# Fitting an antibody Fv to a helix-turn-helix regulator

The target is a helix-turn-helix transcriptional regulator from Flavobacteriaceae.

Target sequence: MGRLDKDDIILNQKIALRLRKLREEIEPIQAKFAKKNHIDRQILSRWENSNNKRGVSIHTIRRFCKLINISLTDFFDDELFR

Starting antibody Fv, each chain numbered sequentially from its own first residue: VH: EVQLVESGGGLVQPGGSLRLSCAASGFTIKDYYMSWVRQAPGKGLEWVSVISFSGSATYADSVKGRFTISRHNSKNTLYLQMNSLRAEDTAVYYCARGPNFFNVWGQGTTVTVSS VL: DIVMTQSPSFLSASVGDRVTITCRASQGIDDDLAWYQQKPGKAPKLLIYAASYLQSGVPSRFSGSGSGTEFTLTISSLQPEDFATYYCQQYYQGYPLTFGQGTKLEIK

The structures are models, and each verdict on binding comes from a score computed for the modelled interface; nothing here was measured.

## CDR-H1 and CDR-H2 along the target's helices

The first round combined heavy-chain K30->R + heavy-chain F53->R + light-chain D32->A. The variant was predicted to bind far worse than the starting design, which remained the baseline. Heavy-chain K30 had paired with target D77, heavy-chain F53 had rested against target E25, I26, I68 and I70, and light-chain D32 had formed salt bridges with target K32 and K36. The model could not place the variant reliably, so there are no new contacts to compare. Charged arginine among those isoleucines and the loss of an acid facing two lysines are both plausible causes, but the round does not separate them.

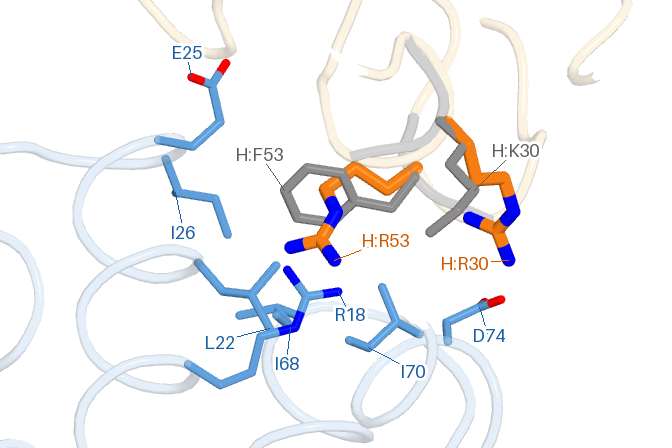
Heavy-chain F53->R and K30->R, with the variant laid onto the earlier design's pose; old side chains are gray, new ones orange, and target residues, including E25, I26, I68, I70 and D74, blue. Each close-up shows one of several predicted models, with close polar atoms joined by dashes; the text follows the consensus of the predictions, so the two can differ.

Next came heavy-chain S54->N + heavy-chain F101->L. This pair was predicted to bind better, and both changes entered the baseline. Heavy-chain S54 had hydrogen-bonded to target N69, whereas N54 only grazed target D74. In CDR-H3, L101 kept the contact with target P28 that F101 had made. The visible gains lay in CDR-H1: heavy-chain D31 now met target D78 and formed a salt bridge with R82, and heavy-chain Y32 reached K21. Those extra contacts may account for the improvement, though how the two changes produced them is unclear.

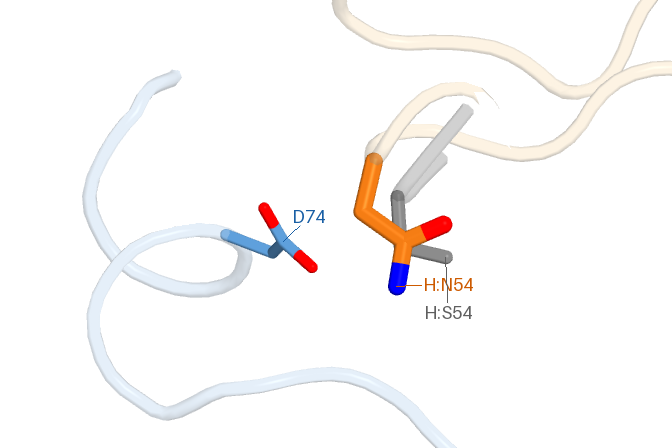
Heavy-chain S54->N beside target D74, with the old binder laid onto the new pose.

The following round tested heavy-chain Y33->F + heavy-chain S52->N. Predicted binding was about the same, and the baseline stood. Phenylalanine kept the backbone hydrogen bond to target E25 and the contact with I26, while also lying against E25. Heavy-chain S52 had made no steady contact; N52 hydrogen-bonded to the backbone of target N69. The contacts do not explain why that extra bond brought no predicted gain.

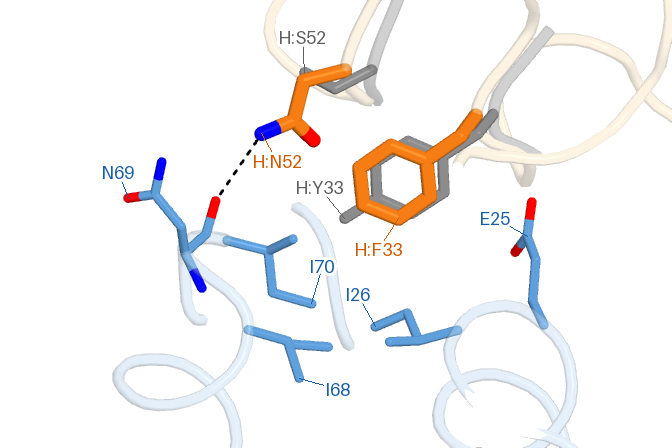
Heavy-chain Y33->F and S52->N, with target E25, I26, I68, N69 and I70.

## CDR-H2 and the light-chain side

Heavy-chain N54->H + light-chain Y49->D were then tried together. They were predicted to bind far worse, and neither was kept. Heavy-chain N54 had made only slight contact with target D74, but light-chain Y49, a framework residue, had lain against target P28 and I29. With no dependable placement for the variant, its new contacts are unknown. Swapping an aromatic ring for a small charged side chain beside proline and isoleucine is the likelier problem, though histidine cannot be cleared.

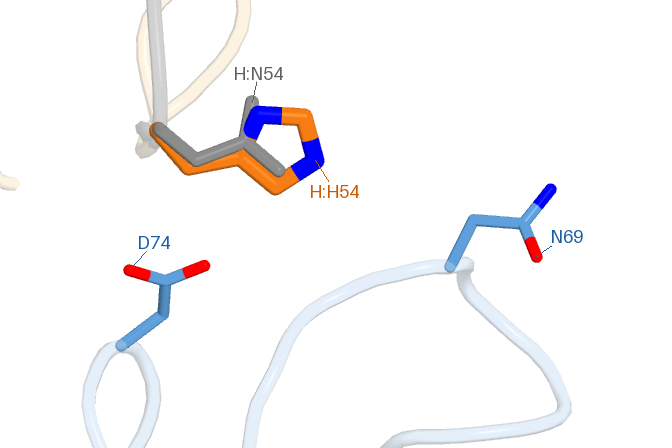
Heavy-chain N54->H near target N69 and D74, with the variant laid onto the earlier design's pose.

Another round paired heavy-chain Y32->Q + light-chain D32->E. It too was predicted to bind far worse, leaving the baseline unchanged. Heavy-chain Y32 had covered parts of target K21 and E25. Light-chain D32 had bridged target K32 and K36 while sitting close to the like-charged E27. The variant's pose was unreliable. Glutamate keeps the negative charge, so lost charge cannot be the reason here; the missing tyrosine ring, or glutamate's extra length, may be.

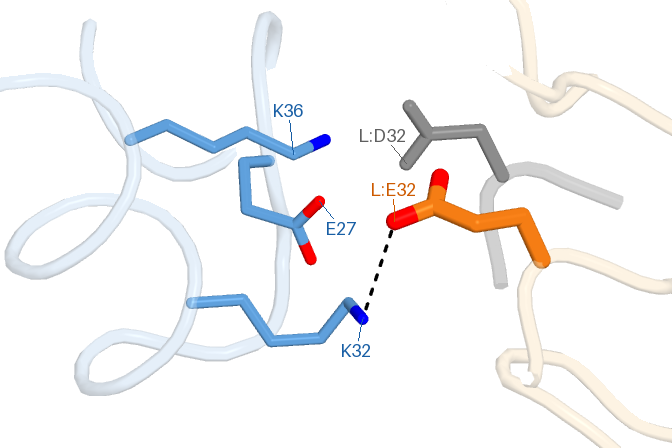
Light-chain D32->E, with target E27, K32 and K36.

Three CDR-H2 changes followed: heavy-chain F53->P + heavy-chain N54->S + heavy-chain S56->N. Together they were predicted to bind better, and all three joined the baseline. Proline retained only the I70 contact, where F53 had also met target L22 and D74. In exchange, S54 lay against I70 and hydrogen-bonded to D74 and to the backbone of S71, while N56 hydrogen-bonded to the backbone of N69. In CDR-H1, heavy-chain K30 gained a salt bridge with D74 and moved clear of R82, and D31 gained a backbone hydrogen bond to R18. The new polar contacts probably outweighed the lost aromatic surface, but no single change can claim the credit.

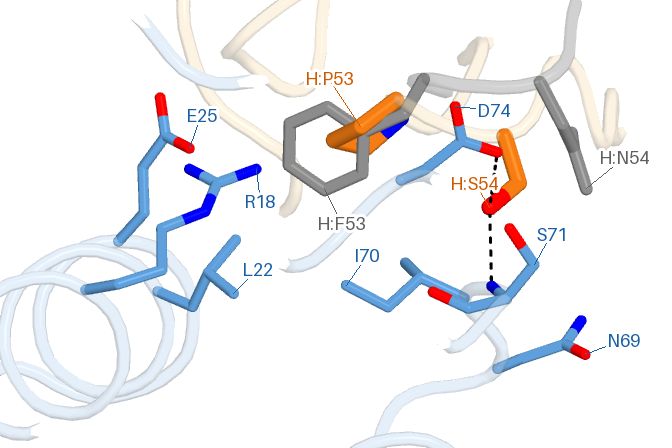
Heavy-chain F53->P and N54->S, with target residues including L22, N69, I70, S71 and D74.

## Light-chain contacts around K32 and I29

Light-chain D31->N + light-chain Y53->V came next. The pair was predicted to bind far worse and was dropped. Light-chain D31 had held target K32 through a salt bridge, and light-chain Y53 had rested against target I29. No trustworthy pose emerged to show what replaced them. Asparagine is neutral and cannot form that salt bridge, while valine offers less surface than tyrosine; either loss could matter.

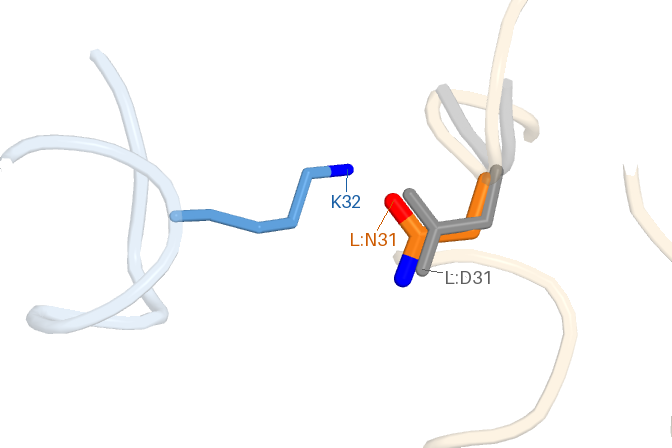
Light-chain D31->N at target K32, with the variant laid onto the earlier design's pose.

The next round joined heavy-chain S54->E + light-chain D32->S. Predicted binding was again far worse, so the baseline held. Heavy-chain S54 had been hydrogen-bonded to target D74 and the backbone of S71, and light-chain D32 had been bridging target K32 and K36. The model gave no firm placement. Charge offers a simple inference at both sites: glutamate brings a second negative charge towards D74, and serine removes the one facing the lysines.

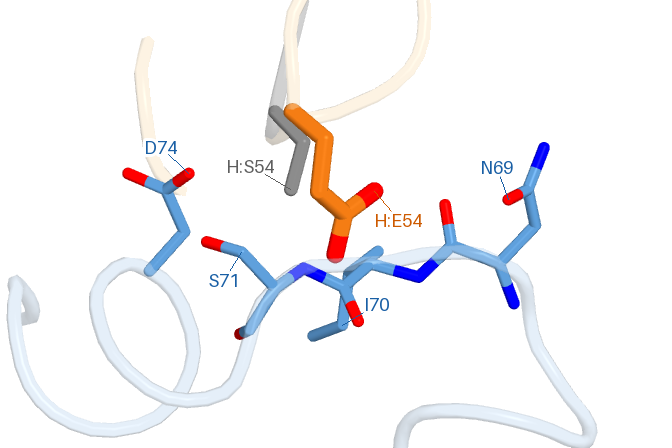
Heavy-chain S54->E near target N69, I70, S71 and D74, with the variant laid onto the earlier design's pose.

Then came heavy-chain S54->K + heavy-chain R97->S + light-chain Y53->H. This trio was predicted to bind far worse, and none of it carried forward. Heavy-chain R97 had only skimmed target E25, whereas S54 and light-chain Y53 had made the contacts already described. The variant could not be positioned with confidence. Lysine's charge should suit D74, so its bulk in serine's place is a more likely difficulty than its charge, but the three changes remain entangled.

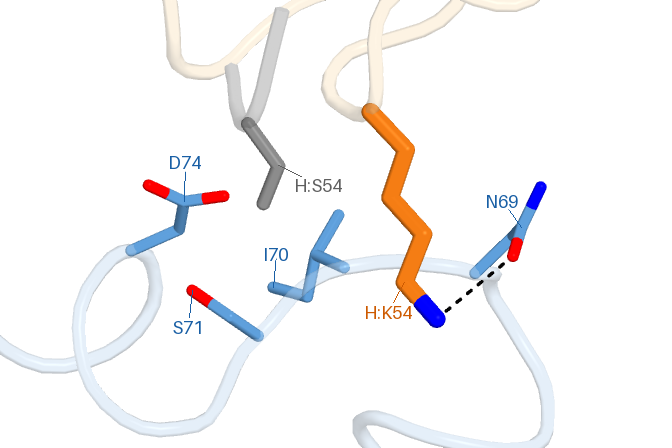
Heavy-chain S54->K, with target N69, I70, S71 and D74.

A further round made heavy-chain S52->W + heavy-chain N100->R + light-chain Y53->D. It was predicted to bind far worse, and the baseline was retained. Heavy-chain S52 had brushed target N69 and I70, N100 had hydrogen-bonded to the backbone of I26, and light-chain Y53 had covered I29. Again the pose was too uncertain to read. All three changes sharply alter size or charge, which may be more than these close contacts allow; the round cannot say which did most harm.

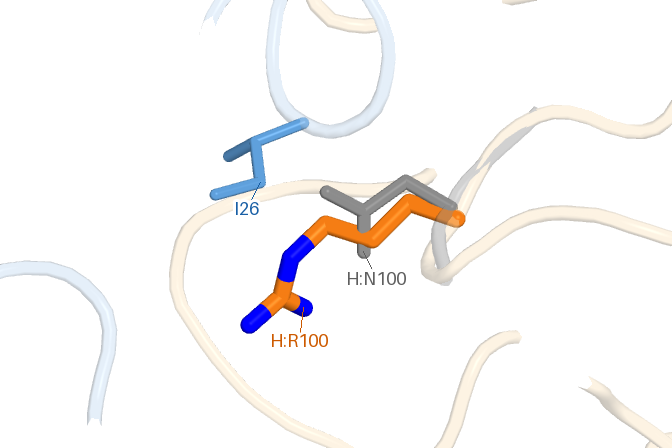
Heavy-chain N100->R at target I26, with the variant laid onto the earlier design's pose.

## CDR-H1 and its neighbours

Heavy-chain K30->R + heavy-chain D31->Y + heavy-chain P99->L formed the next round. The variant was predicted to bind far worse, and the baseline did not move. This time the contacts could be compared. R30 paired with target D77 instead of D74 and sat near the like-charged R82. Y31 lay against D77, D78 and E79 but lost D31's salt bridge with R82 and its hydrogen bonds to R18 and the E79 backbone. L99 kept I26 but not E25. Elsewhere, heavy-chain Y33 lost its backbone bond to E25, and S54 lost I70 and the S71 backbone. Removing the negative charge at position 31 is a reasonable suspect, since tyrosine cannot pair with R82 in the same way.

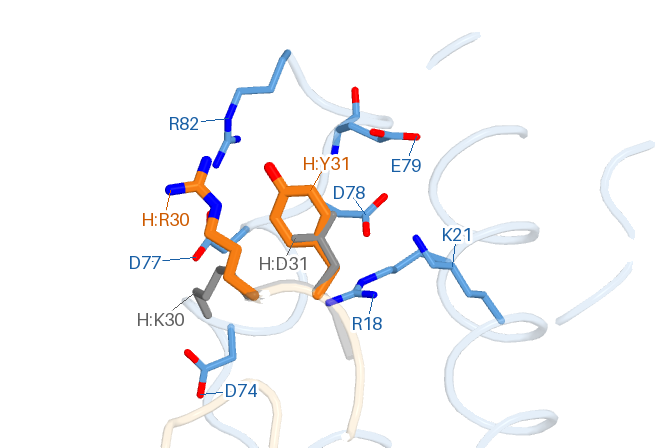
Heavy-chain D31->Y and K30->R, with target residues including R18, D74, D77, D78, E79 and R82.

Heavy-chain Y33->F + heavy-chain S52->N then returned, now on a baseline carrying P53, S54 and N56. The pair was predicted to bind far better, and both changes were adopted. F33 kept its backbone hydrogen bond to target E25 and its contacts with E25 and I26, giving up tyrosine's bond to the backbone of I68. N52 replaced a glancing contact with a hydrogen bond to the backbone of N69. The reshaped CDR-H2 may have made the difference from the earlier test, but the contacts do not account for so large a gain.

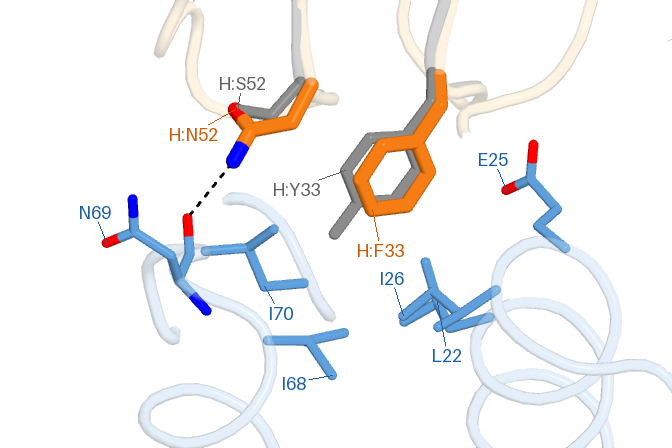
Heavy-chain Y33->F and S52->N on the later baseline, with target residues including E25, I26, I68, N69 and I70.

## The light-chain acids and CDR-H3

Light-chain D31->E + light-chain D32->N were changed together. Predicted binding was far worse, and both aspartates stayed. D31 had paired with target K32, and D32 with K32 and K36. The variant had no reliable pose. Asparagine gives up a negative charge facing two lysines, a likely cost, while glutamate keeps the charge but adds length.

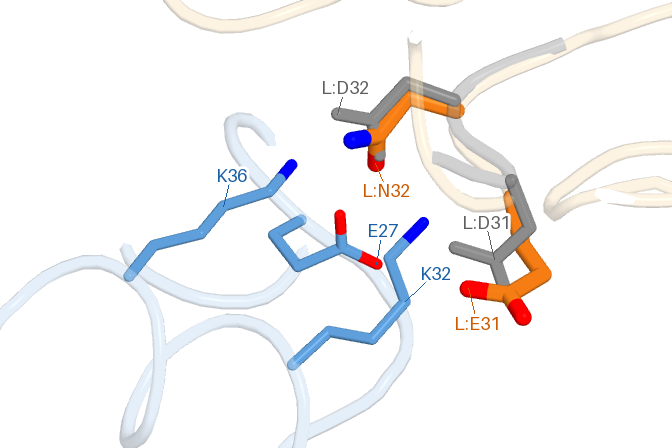
Light-chain D32->N and D31->E near target E27, K32 and K36, with the variant laid onto the earlier design's pose.

The next set was heavy-chain T28->Y + heavy-chain P99->K + heavy-chain L101->I. It was predicted to bind worse, though not drastically so, and was set aside. Y28 settled against target E79, where T28 had only grazed E79 and R82. K99 held on to I26 but lost E25, and I101 still met P28. Placing a charged lysine against I26 in proline's place may have been the main cost, though the contacts leave room for doubt.

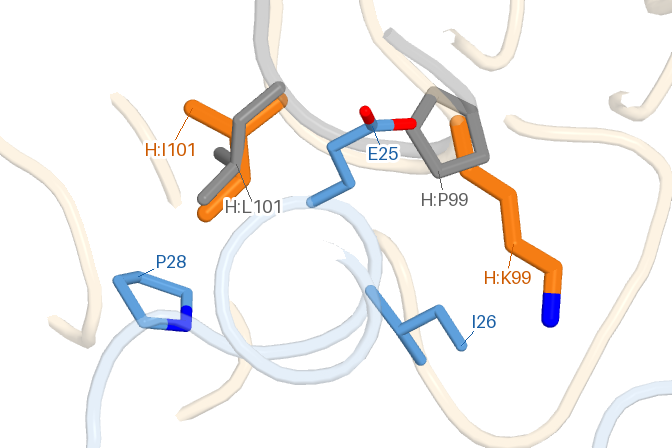
Heavy-chain P99->K and L101->I, with target E25, I26 and P28.

Heavy-chain F33->L + heavy-chain L101->F followed. The pair was predicted to bind far worse, so the baseline was left alone. F33 had lain against target E25 and I26, and L101 against P28. The variant's placement was unreliable. Phenylalanine at 101 had been accommodated in the starting design, so the loss of the aromatic ring at 33 draws more suspicion, without being proven.

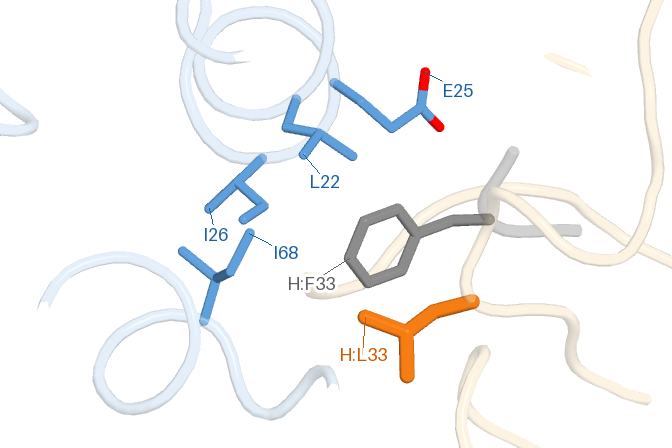
Heavy-chain F33->L, with target L22, E25, I26 and I68.

## The resulting design

The best design was the one reached when heavy-chain Y33->F + S52->N were adopted. It differs from the start by heavy-chain Y33->F, S52->N, F53->P, S56->N and F101->L, with position 54 back to serine, and is predicted to bind far better than the start.

Final design: VH: EVQLVESGGGLVQPGGSLRLSCAASGFTIKDYFMSWVRQAPGKGLEWVSVINPSGNATYADSVKGRFTISRHNSKNTLYLQMNSLRAEDTAVYYCARGPNLFNVWGQGTTVTVSS VL: DIVMTQSPSFLSASVGDRVTITCRASQGIDDDLAWYQQKPGKAPKLLIYAASYLQSGVPSRFSGSGSGTEFTLTISSLQPEDFATYYCQQYYQGYPLTFGQGTKLEIK

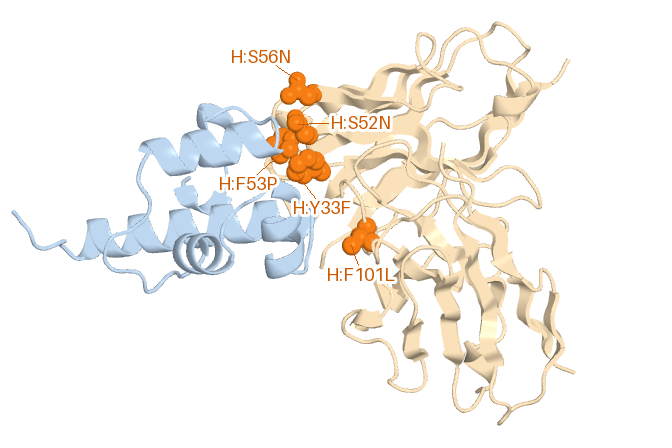
The whole final complex, with the target pale blue, the binder pale orange, and the side chains that differ from the start shown as orange spheres.

## What this target wants from a binder

The predictions favor negative charge opposite the target's K32 and K36. Light-chain D31 and D32 supply it, and every round that altered either was predicted to bind far worse, even when glutamate kept the charge. Beside them, P28 and I29 appear to suit the aromatic rings of light-chain Y49 and Y53.

On the heavy chain, an aromatic residue at 33 suits E25 and I26, and Y32 is best left in place. K30 faces the acids D74 and D77, while D31 pairs with R82. CDR-H2 favors compact, mostly polar side chains: N52 and N56 for the N69 backbone, and S54 for D74 and S71, with P53 against I70. In CDR-H3, P99 and N100 sit at I26, and a nonpolar residue at 101 meets P28.

What to avoid is arginine at heavy-chain 53, bulky or charged replacements at 54, and the loss of the light-chain acids or aromatic rings. Most of these warnings come from rounds with several changes, so they mark positions to treat carefully, not proven causes.